# Substitutions in a minibinder against a MaoC-like domain-containing protein

The binder covers a surface of a MaoC-like domain-containing protein where largely hydrophobic helix faces lie beside an exposed strand edge. This 69-residue minibinder lays its sheet across the helices and pairs its fifth strand with that edge. All structures and binding outcomes here are computed predictions, not laboratory measurements.

Target sequence: MRLEAPTITRETLAAFAAASGDGNPVHLDPEAARAAGQPDVFAHGMLSMAWLGRLVTSAFPQARLAGLTVRFTAVTPLGAEPVFTLERVDETSVCLRGELADGTVTVVGRATLHV

Starting binder sequence: NDEDYVIFRFKITTDSGTRYLDFAVDKETGEILGAIKYDEDGNVLKAVNPPLINEEDAVDAEVTDAPIQ

The two are predicted to dock like this:
Amino acid sequence: MRLEAPTITRETLAAFAAASGDGNPVHLDPEAARAAGQPDVFAHGMLSMAWLGRLVTSAFPQARLAGLTVRFTAVTPLGAEPVFTLERVDETSVCLRGELADGTVTVVGRATLHV
Amino acid sequence: NDEDYVIFRFKITTDSGTRYLDFAVDKETGEILGAIKYDEDGNVLKAVNPPLINEEDAVDAEVTDAPIQ
């Protein structure tokens, strides 16, 4: 199963900051992002989590979901077009992945299912 | 209490510490409908359009940091 997220824009990040309450300036102010060692603002890691949440609940009823574990592996930069994928591992687990167009993996995870 | 959204209860571990938050995610759109941030003792620090939390329906999530926080 595959889900294509919209392009990451400054407007995307401003809207996410407002909705999530995460106003960390590294996502909104280019000078703050540069002070943190990035060339420009970048997406909140939790933006990817919202898309992974949508992906798993599109694949399984919420009552089937026992838990979710996720590790961020790279920054999702401004202008990115992230793609999220779900692959069944076995009866009780699925693998989750977020990737950029250049093949960079930004997030890996696993959802566990009730039998 | 509406079934159009799912509550994820996050424990987020980073190099700078552990954060706790709840997200209400729209099942159709992926949009954040509400969020609650907690201190280490479980007290609400910040809330944006906070949903009612039904612990039986919420999904527990653990997020470990790489360098993108």

Every substitution is in the binder. Each design is made from, and compared with, the best design so far, initially the starting sequence.

## Arg19Lys

Q: In the computational model, does Arg19Lys tighten or loosen the complex?

A: Neither; the modelled complex is about as tight. Both positively charged side chains, on the binder's second strand, lack lasting contact with the target, which probably explains the indifference. Arg19 stays.

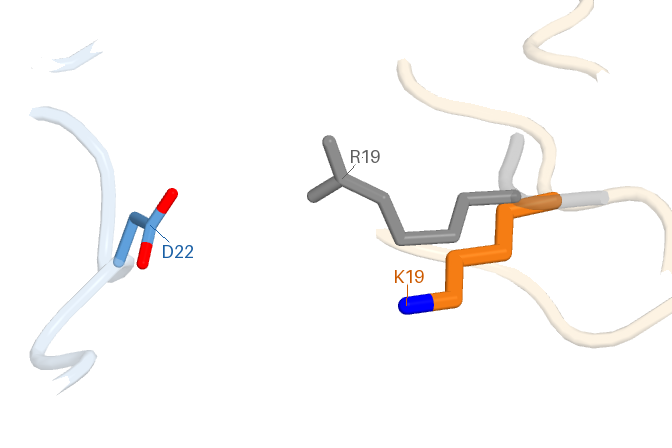
Arg19Lys near target Asp22, with the old side chain gray, the new one orange and the target's residues blue. The close-ups each come from a single predicted structure, whose polar contacts are dashed; the discussion ignores those that don't recur across predictions.

## Asp4Asn

Q: Can I order Asp4Asn without worrying about losing binding?

A: Yes, predicted binding holds steady. The substitution removes a negative charge from a binder loop, but neither residue consistently reaches the target. It is not carried forward.

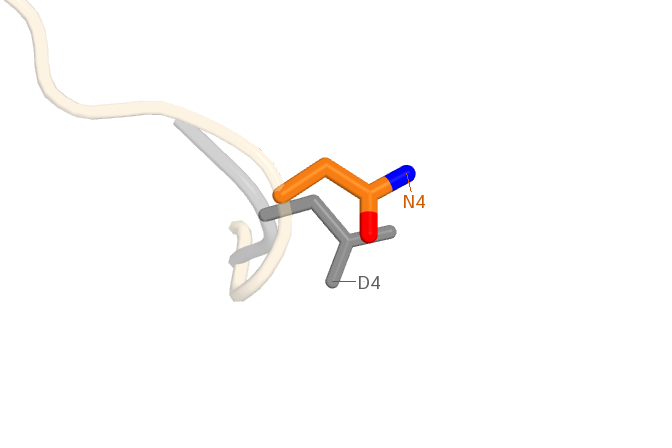
Asp4Asn, with no target residue close enough to draw.

## Tyr5Arg, Thr29Lys, Ala66Met and Gln69Ser

Q: How do Tyr5Arg, Thr29Lys, Ala66Met and Gln69Ser rate together: helpful, harmful or neutral?

A: Neutral, by prediction. Binder positions 5 and 29 still only graze the target. In the binder's tail, Met66 packs against target Met46 and Phe72 but gives up alanine's backbone hydrogen bond with Phe72, while Ser69 gains a hydrogen bond to target Asn24. Gains and losses may cancel, and none of the substitutions is kept.

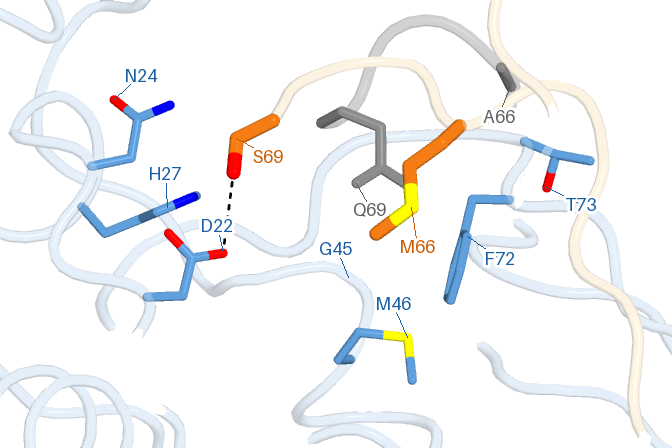
Gln69Ser and Ala66Met among target residues including Asn24, Met46 and Phe72.

## Asp60Ser

Q: Does Asp60Ser tighten or loosen the modelled complex?

A: Neither; predicted binding is essentially unchanged. This fifth-strand residue pairs with target Leu68 through the backbone, which serine does just as aspartate does. Asp60 remains.

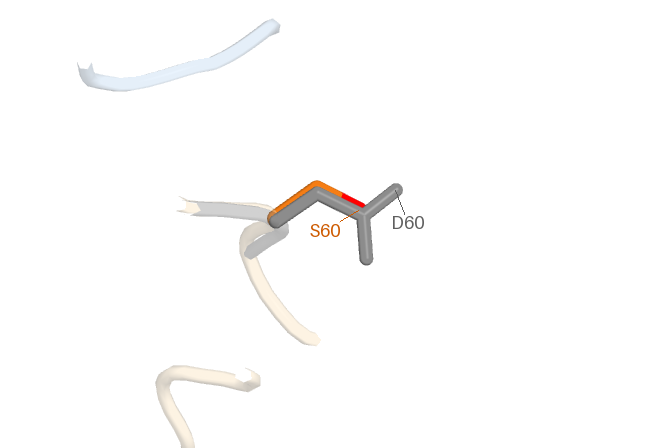
Asp60Ser, with no target residue near enough to appear.

## Ile32Leu

Q: Can I order Ile32Leu without risking binding?

A: Yes, binding is expected to hold. In this binder loop, leucine keeps isoleucine's contacts with target Phe16 and Ala19 and trades Ala50 for Ser20. The patch seems to accept either aliphatic shape. Ile32 stays.

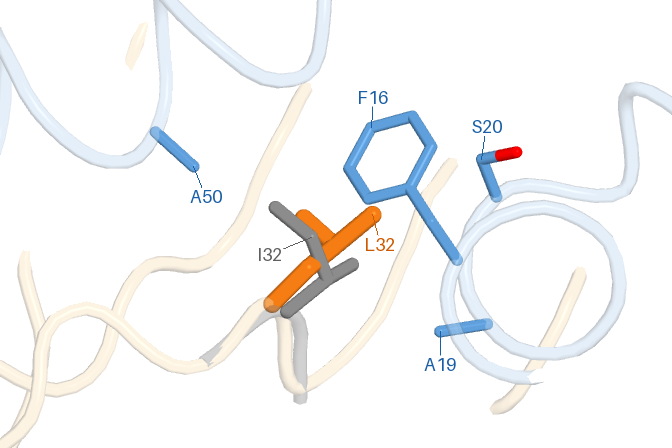
Ile32Leu beside target Phe16, Ala19, Ser20 and Ala50.

## Lys46Glu

Q: Does Lys46Glu help, hurt or come out neutral?

A: It is neutral in the model. Lys46, on the binder's fourth strand, rests against target Gly21 and hydrogen-bonds to its backbone. Glutamate loses that bond and hardly reaches Gly21, so the bond appears to contribute little. Lys46 is retained.

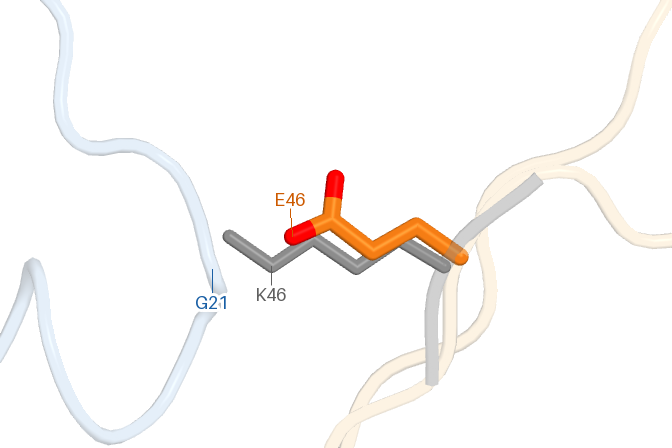
Lys46Glu next to target Gly21.

## Arg19Glu, Phe23Leu, Ala35Lys and Val59Met

Q: In the model, do Arg19Glu, Phe23Leu, Ala35Lys and Val59Met tighten or loosen the complex?

A: They loosen the modelled complex greatly, leaving no reliable placement for the binder. Beforehand, binder Phe23 covers target Phe16, Ser20 and Met46, binder Ala35 meets target Ser20, and binder Val59 meets target Leu65. A long, charged lysine may not fit where alanine sits, but no single substitution can be blamed. All are dropped.

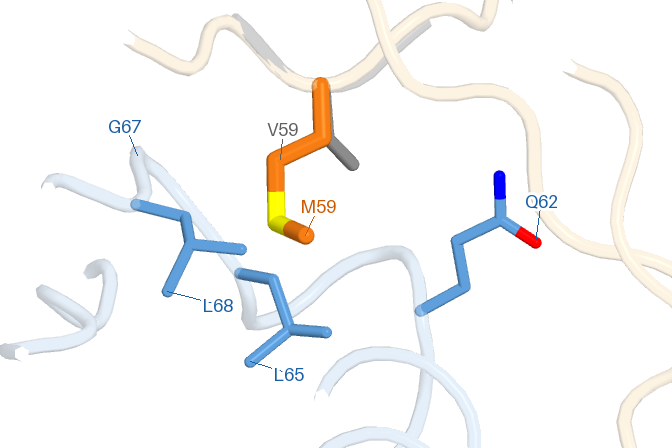
Val59Met with target Gln62, Leu65, Gly67 and Leu68.

## Glu28Phe

Q: Can I order Glu28Phe and expect to keep binding?

A: Yes, computed binding stays about level. This binder loop residue hydrogen-bonds to target Arg54 through its own backbone, so even a very different side chain preserves the link. Glu28 stays.

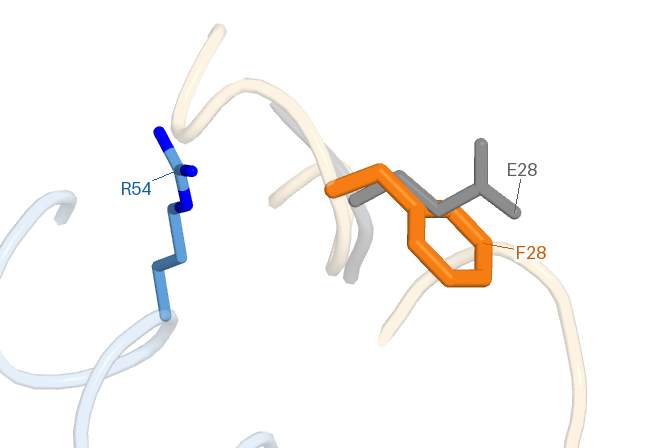
Glu28Phe beside target Arg54.

## Val6Arg, Ile32Phe, Glu62Ala and Ile68Thr

Q: Are Val6Arg, Ile32Phe, Glu62Ala and Ile68Thr together helpful, harmful or neutral?

A: Very harmful to predicted binding, and the binder's position becomes uncertain. Originally, binder Val6 lies against target Thr57 and Gln62, binder Ile32 against target Phe16, Ala19 and Ala50, and binder Ile68 against target Phe72, Ala74 and Val75. Binder Glu62 pairs with the target strand. Added charge, bulk or polarity could spoil the packing, though the causes cannot be separated. The set is discarded.

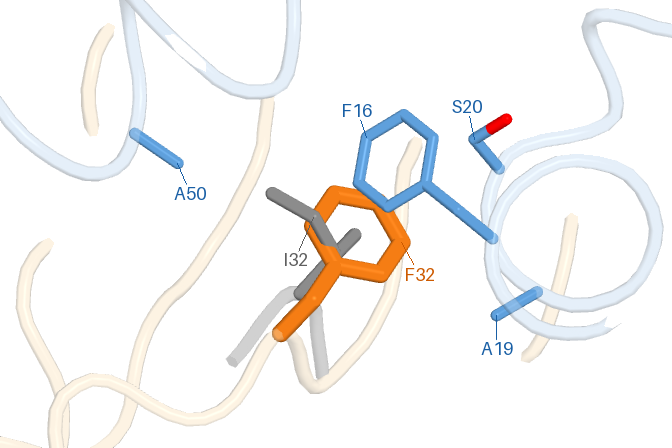
Ile32Phe with target Phe16, Ala19, Ser20 and Ala50.

## Asp60Gln

Q: Does Asp60Gln make the computed complex tighter or looser?

A: Neither; the prediction hardly moves. Like serine, glutamine keeps the backbone pairing with target Leu68, again suggesting that the side chain matters little here. It is not adopted.

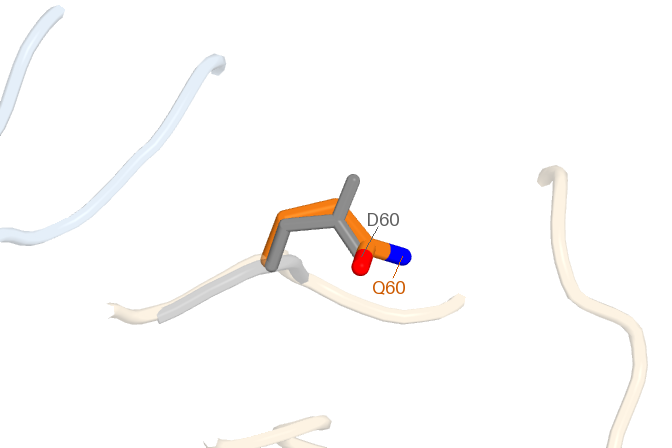
Asp60Gln, with no target residue within drawing distance.

## Tyr5Lys, Phe8Leu, Val59Glu and Val63Leu

Q: Can I order Tyr5Lys, Phe8Leu, Val59Glu and Val63Leu without worrying about binding?

A: No, predicted binding drops sharply, and no dependable complex emerges. Before the change, binder Phe8 contacts target Gly53 and Leu68, binder Val59 contacts target Leu65, and binder Val63 contacts target Met49 and Phe72. Reshaping this hydrophobic layer and putting a charge beside a leucine are plausible causes, neither tested alone. Nothing is kept.

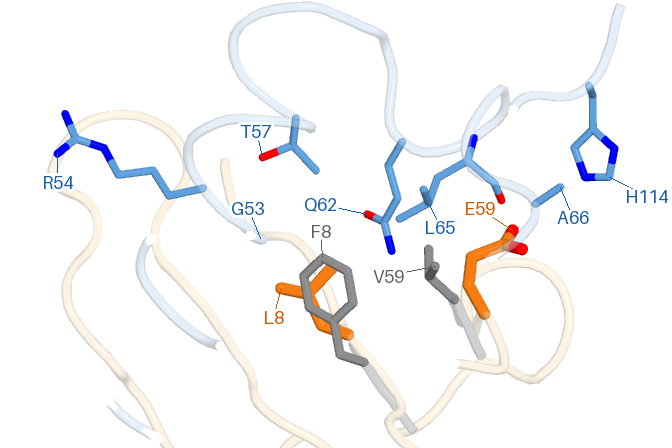
Phe8Leu and Val59Glu among target residues including Gly53, Thr57 and Leu65.

## Gly30Ser

Q: How does Gly30Ser rate: does it help, hurt or make no difference?

A: It helps predicted binding. Glycine in this binder loop only brushes target Ala50 and Arg54. Serine hydrogen-bonds to the backbone of Ala50 and nestles against Ala50, Trp51 and Arg54, so its small polar side chain probably anchors the loop to the target helix. Elsewhere, binder Val48 gains contact with target Ala19, while binder Val63 loses target Met49. This becomes the best design so far.

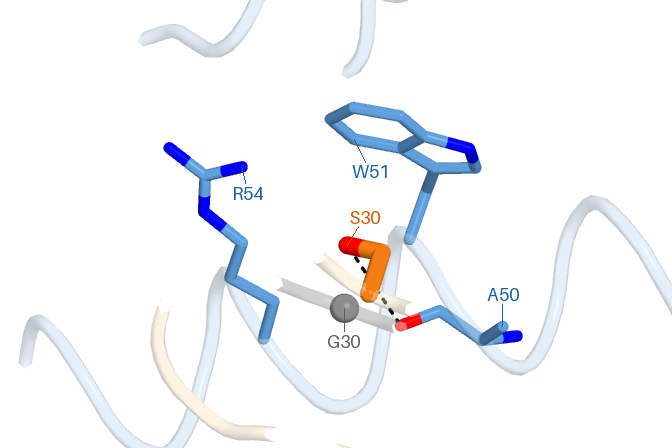
Gly30Ser beside target Ala50, Trp51 and Arg54.

## Glu62Ile

Q: In the model, does Glu62Ile tighten or loosen the complex?

A: It loosens the modelled complex. Isoleucine keeps the fifth strand's backbone bonds with target Leu68 and Val70 and adds contact with Thr69. However, binder Phe8, Phe23 and Val25 lose target Leu68, Ser20 and Ala50, respectively, and Phe8 picks up target Arg54 and Thr57. That rearrangement may outweigh the local gain. Glu62 stays.

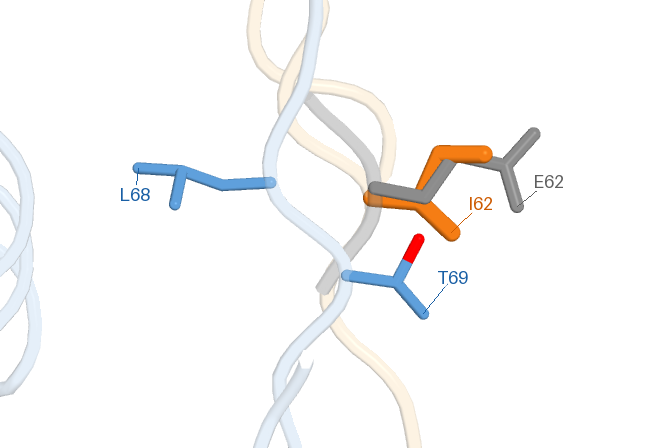
Glu62Ile next to target Leu68 and Thr69.

## Tyr5Ser, Ser30Gly, Ile32Val and Ala66Pro

Q: Can I order Tyr5Ser, Ser30Gly, Ile32Val and Ala66Pro without losing binding?

A: No, binding is predicted to drop. Binder Gly30 gives up serine's hydrogen bond to target Ala50, and binder Pro66 loses alanine's contact with target Phe72. Binder Val32 still meets target Phe16 and Ala19, and position 5 remains peripheral. Undoing the helpful serine probably contributes, though the others may too. The set is dropped.

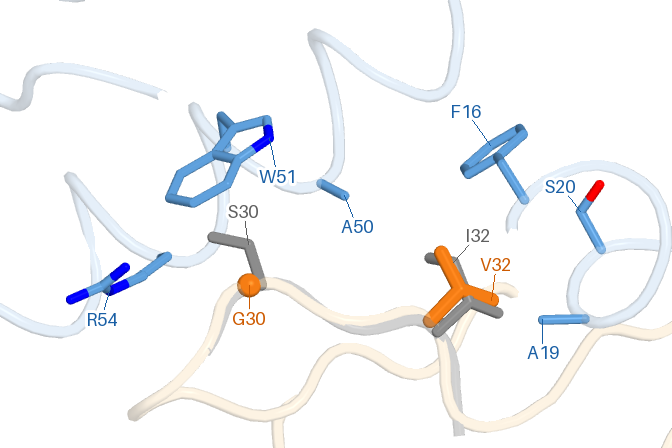
Ile32Val and Ser30Gly with target residues including Phe16, Ala19, Ala50 and Arg54.

## Thr29Asn

Q: Is Thr29Asn helpful, harmful or neutral?

A: Harmful, by prediction. Either loop residue only skims target Trp51 and Arg54, but with asparagine, neighbouring binder Ser30 loses its hydrogen bond to target Ala50. Threonine may help position that serine, which is absent from the earlier neutral design containing Thr29Lys. Thr29 remains.

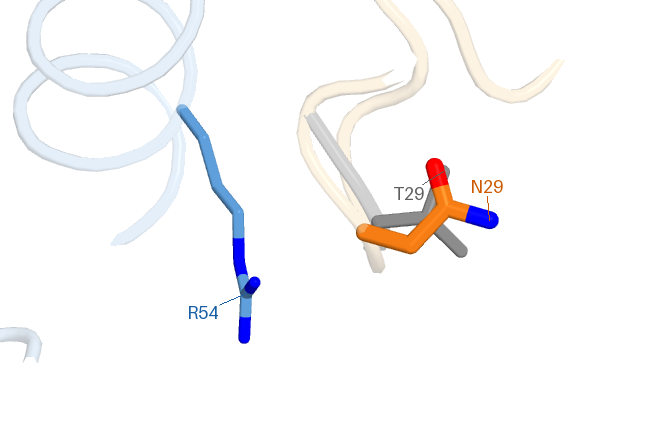
Thr29Asn near target Arg54.

## Ile7Gln, Glu28Gln, Glu62Ile and Gln69Asn

Q: Do Ile7Gln, Glu28Gln, Glu62Ile and Gln69Asn tighten or loosen the modelled complex?

A: They loosen it greatly in the prediction, and the binder shifts. Binder Gln7 gains a backbone hydrogen bond to target Gln62, but binder position 28 loses its bond to target Arg54. In the tail, Asn69 rests against target Gly45 and Phe72, without glutamine's hydrogen bonds to Asn24, His27 and Gly45. Glu62Ile is unfavorable alone, and the lost bonds may deepen its cost. None is carried forward.

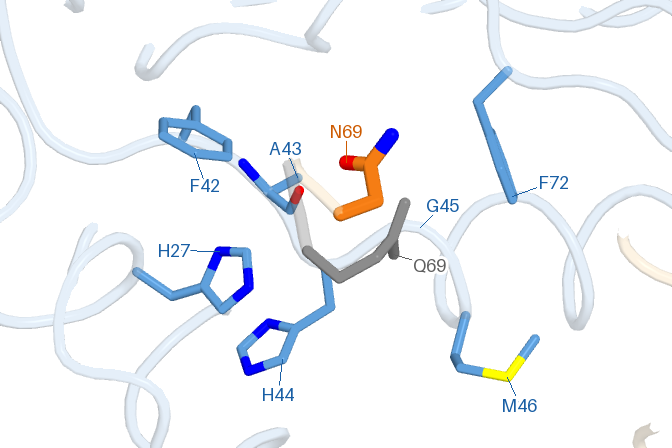
Gln69Asn among target residues including His27, Gly45 and Phe72.

## Thr18Ile, Phe23Met, Ile32Val and Asp65Phe

Q: Can I order Thr18Ile, Phe23Met, Ile32Val and Asp65Phe without worrying about losing binding?

A: Yes, binding is predicted to improve. On the binder's fifth strand, Asp65 lies against target Arg71, whereas Phe65 reaches target Gly45, Met46 and Phe72, a nonpolar patch suited to an aromatic ring. On the second strand, flexible Met23 keeps target Phe16 and exchanges Ser20 and Met46 for Met49 and Ala50. Binder Val32 preserves contact with target Phe16 and Ala19, and position 18 stays off the interface.

Better hydrophobic coverage may explain the gain, but no substitution can take sole credit. All are kept in the new best design so far.

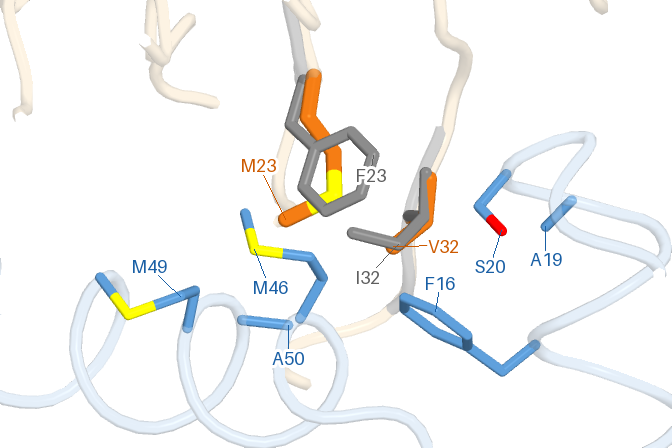
Phe23Met and Ile32Val with target residues including Phe16, Ala19, Met49 and Ala50.

## Phe8His

Q: Does Phe8His help, hurt or leave binding alone?

A: It hurts predicted binding severely, and the binder can no longer be placed with confidence. Phe8, on the binder's first strand, lies over target Gly53 and Leu68, where glycine's lack of a side chain leaves room for a ring. Histidine is smaller and more polar, and probably suits this nonpolar spot poorly. Phe8 stays.

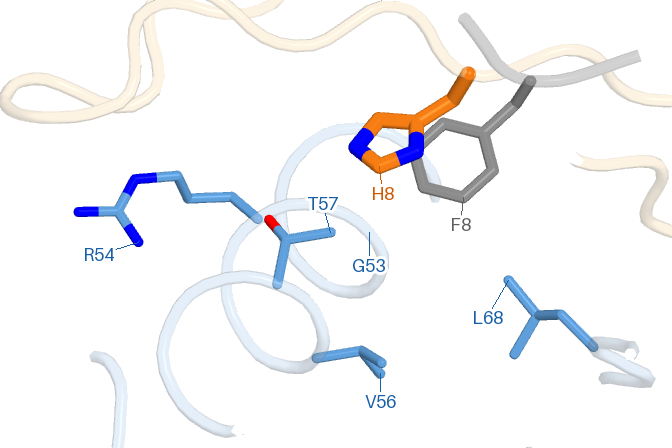
Phe8His with target Gly53, Arg54, Val56, Thr57 and Leu68.

## What this target wants from a binder

The best design overall carries Thr18Ile, Phe23Met, Gly30Ser, Ile32Val and Asp65Phe. It is predicted to bind better than the start, with a confidently modelled interface.

Final binder sequence: NDEDYVIFRFKITTDSGIRYLDMAVDKETSEVLGAIKYDEDGNVLKAVNPPLINEEDAVDAEVTFAPIQ

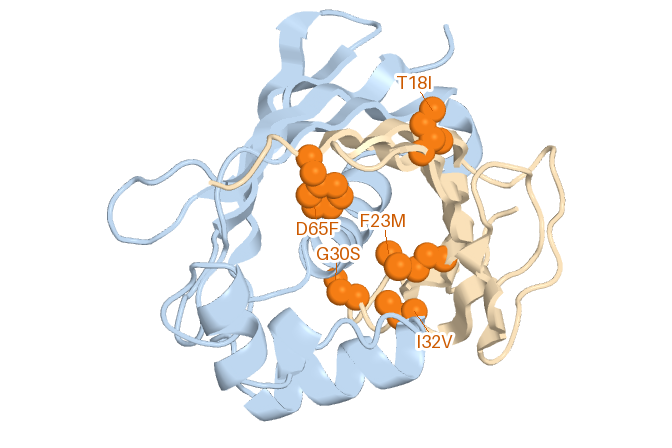
The whole final complex, with the target pale blue, the binder pale orange and the side chains that differ from the start as orange spheres.

The predictions favor a hydrophobic binder face: Phe8 over target Gly53 and Leu68, with binder Phe10, Met23, Val63 and Phe65 around target Met46, Met49 and Phe72. Binder Val6 and Val59 extend this packing, and an aliphatic residue at position 32 suits target Phe16 and Ala19.

They also favor backbone pairing of binder positions 60, 62, 64 and 66 with target Leu68, Val70 and Phe72. Position 60 accepts several polar side chains, while position 62 does better with glutamate than isoleucine. Against target Ala50, the preference is for a small hydrogen-bonding serine at binder position 30, with Thr29 beside it.

The single substitutions tried at binder positions 4, 19, 28 and 46 make little computed difference. The predictions argue against Phe8His above all, against Thr29Asn and Glu62Ile, and, less certainly because these appear only in combinations, against charged residues at the packed binder positions 6, 35 and 59.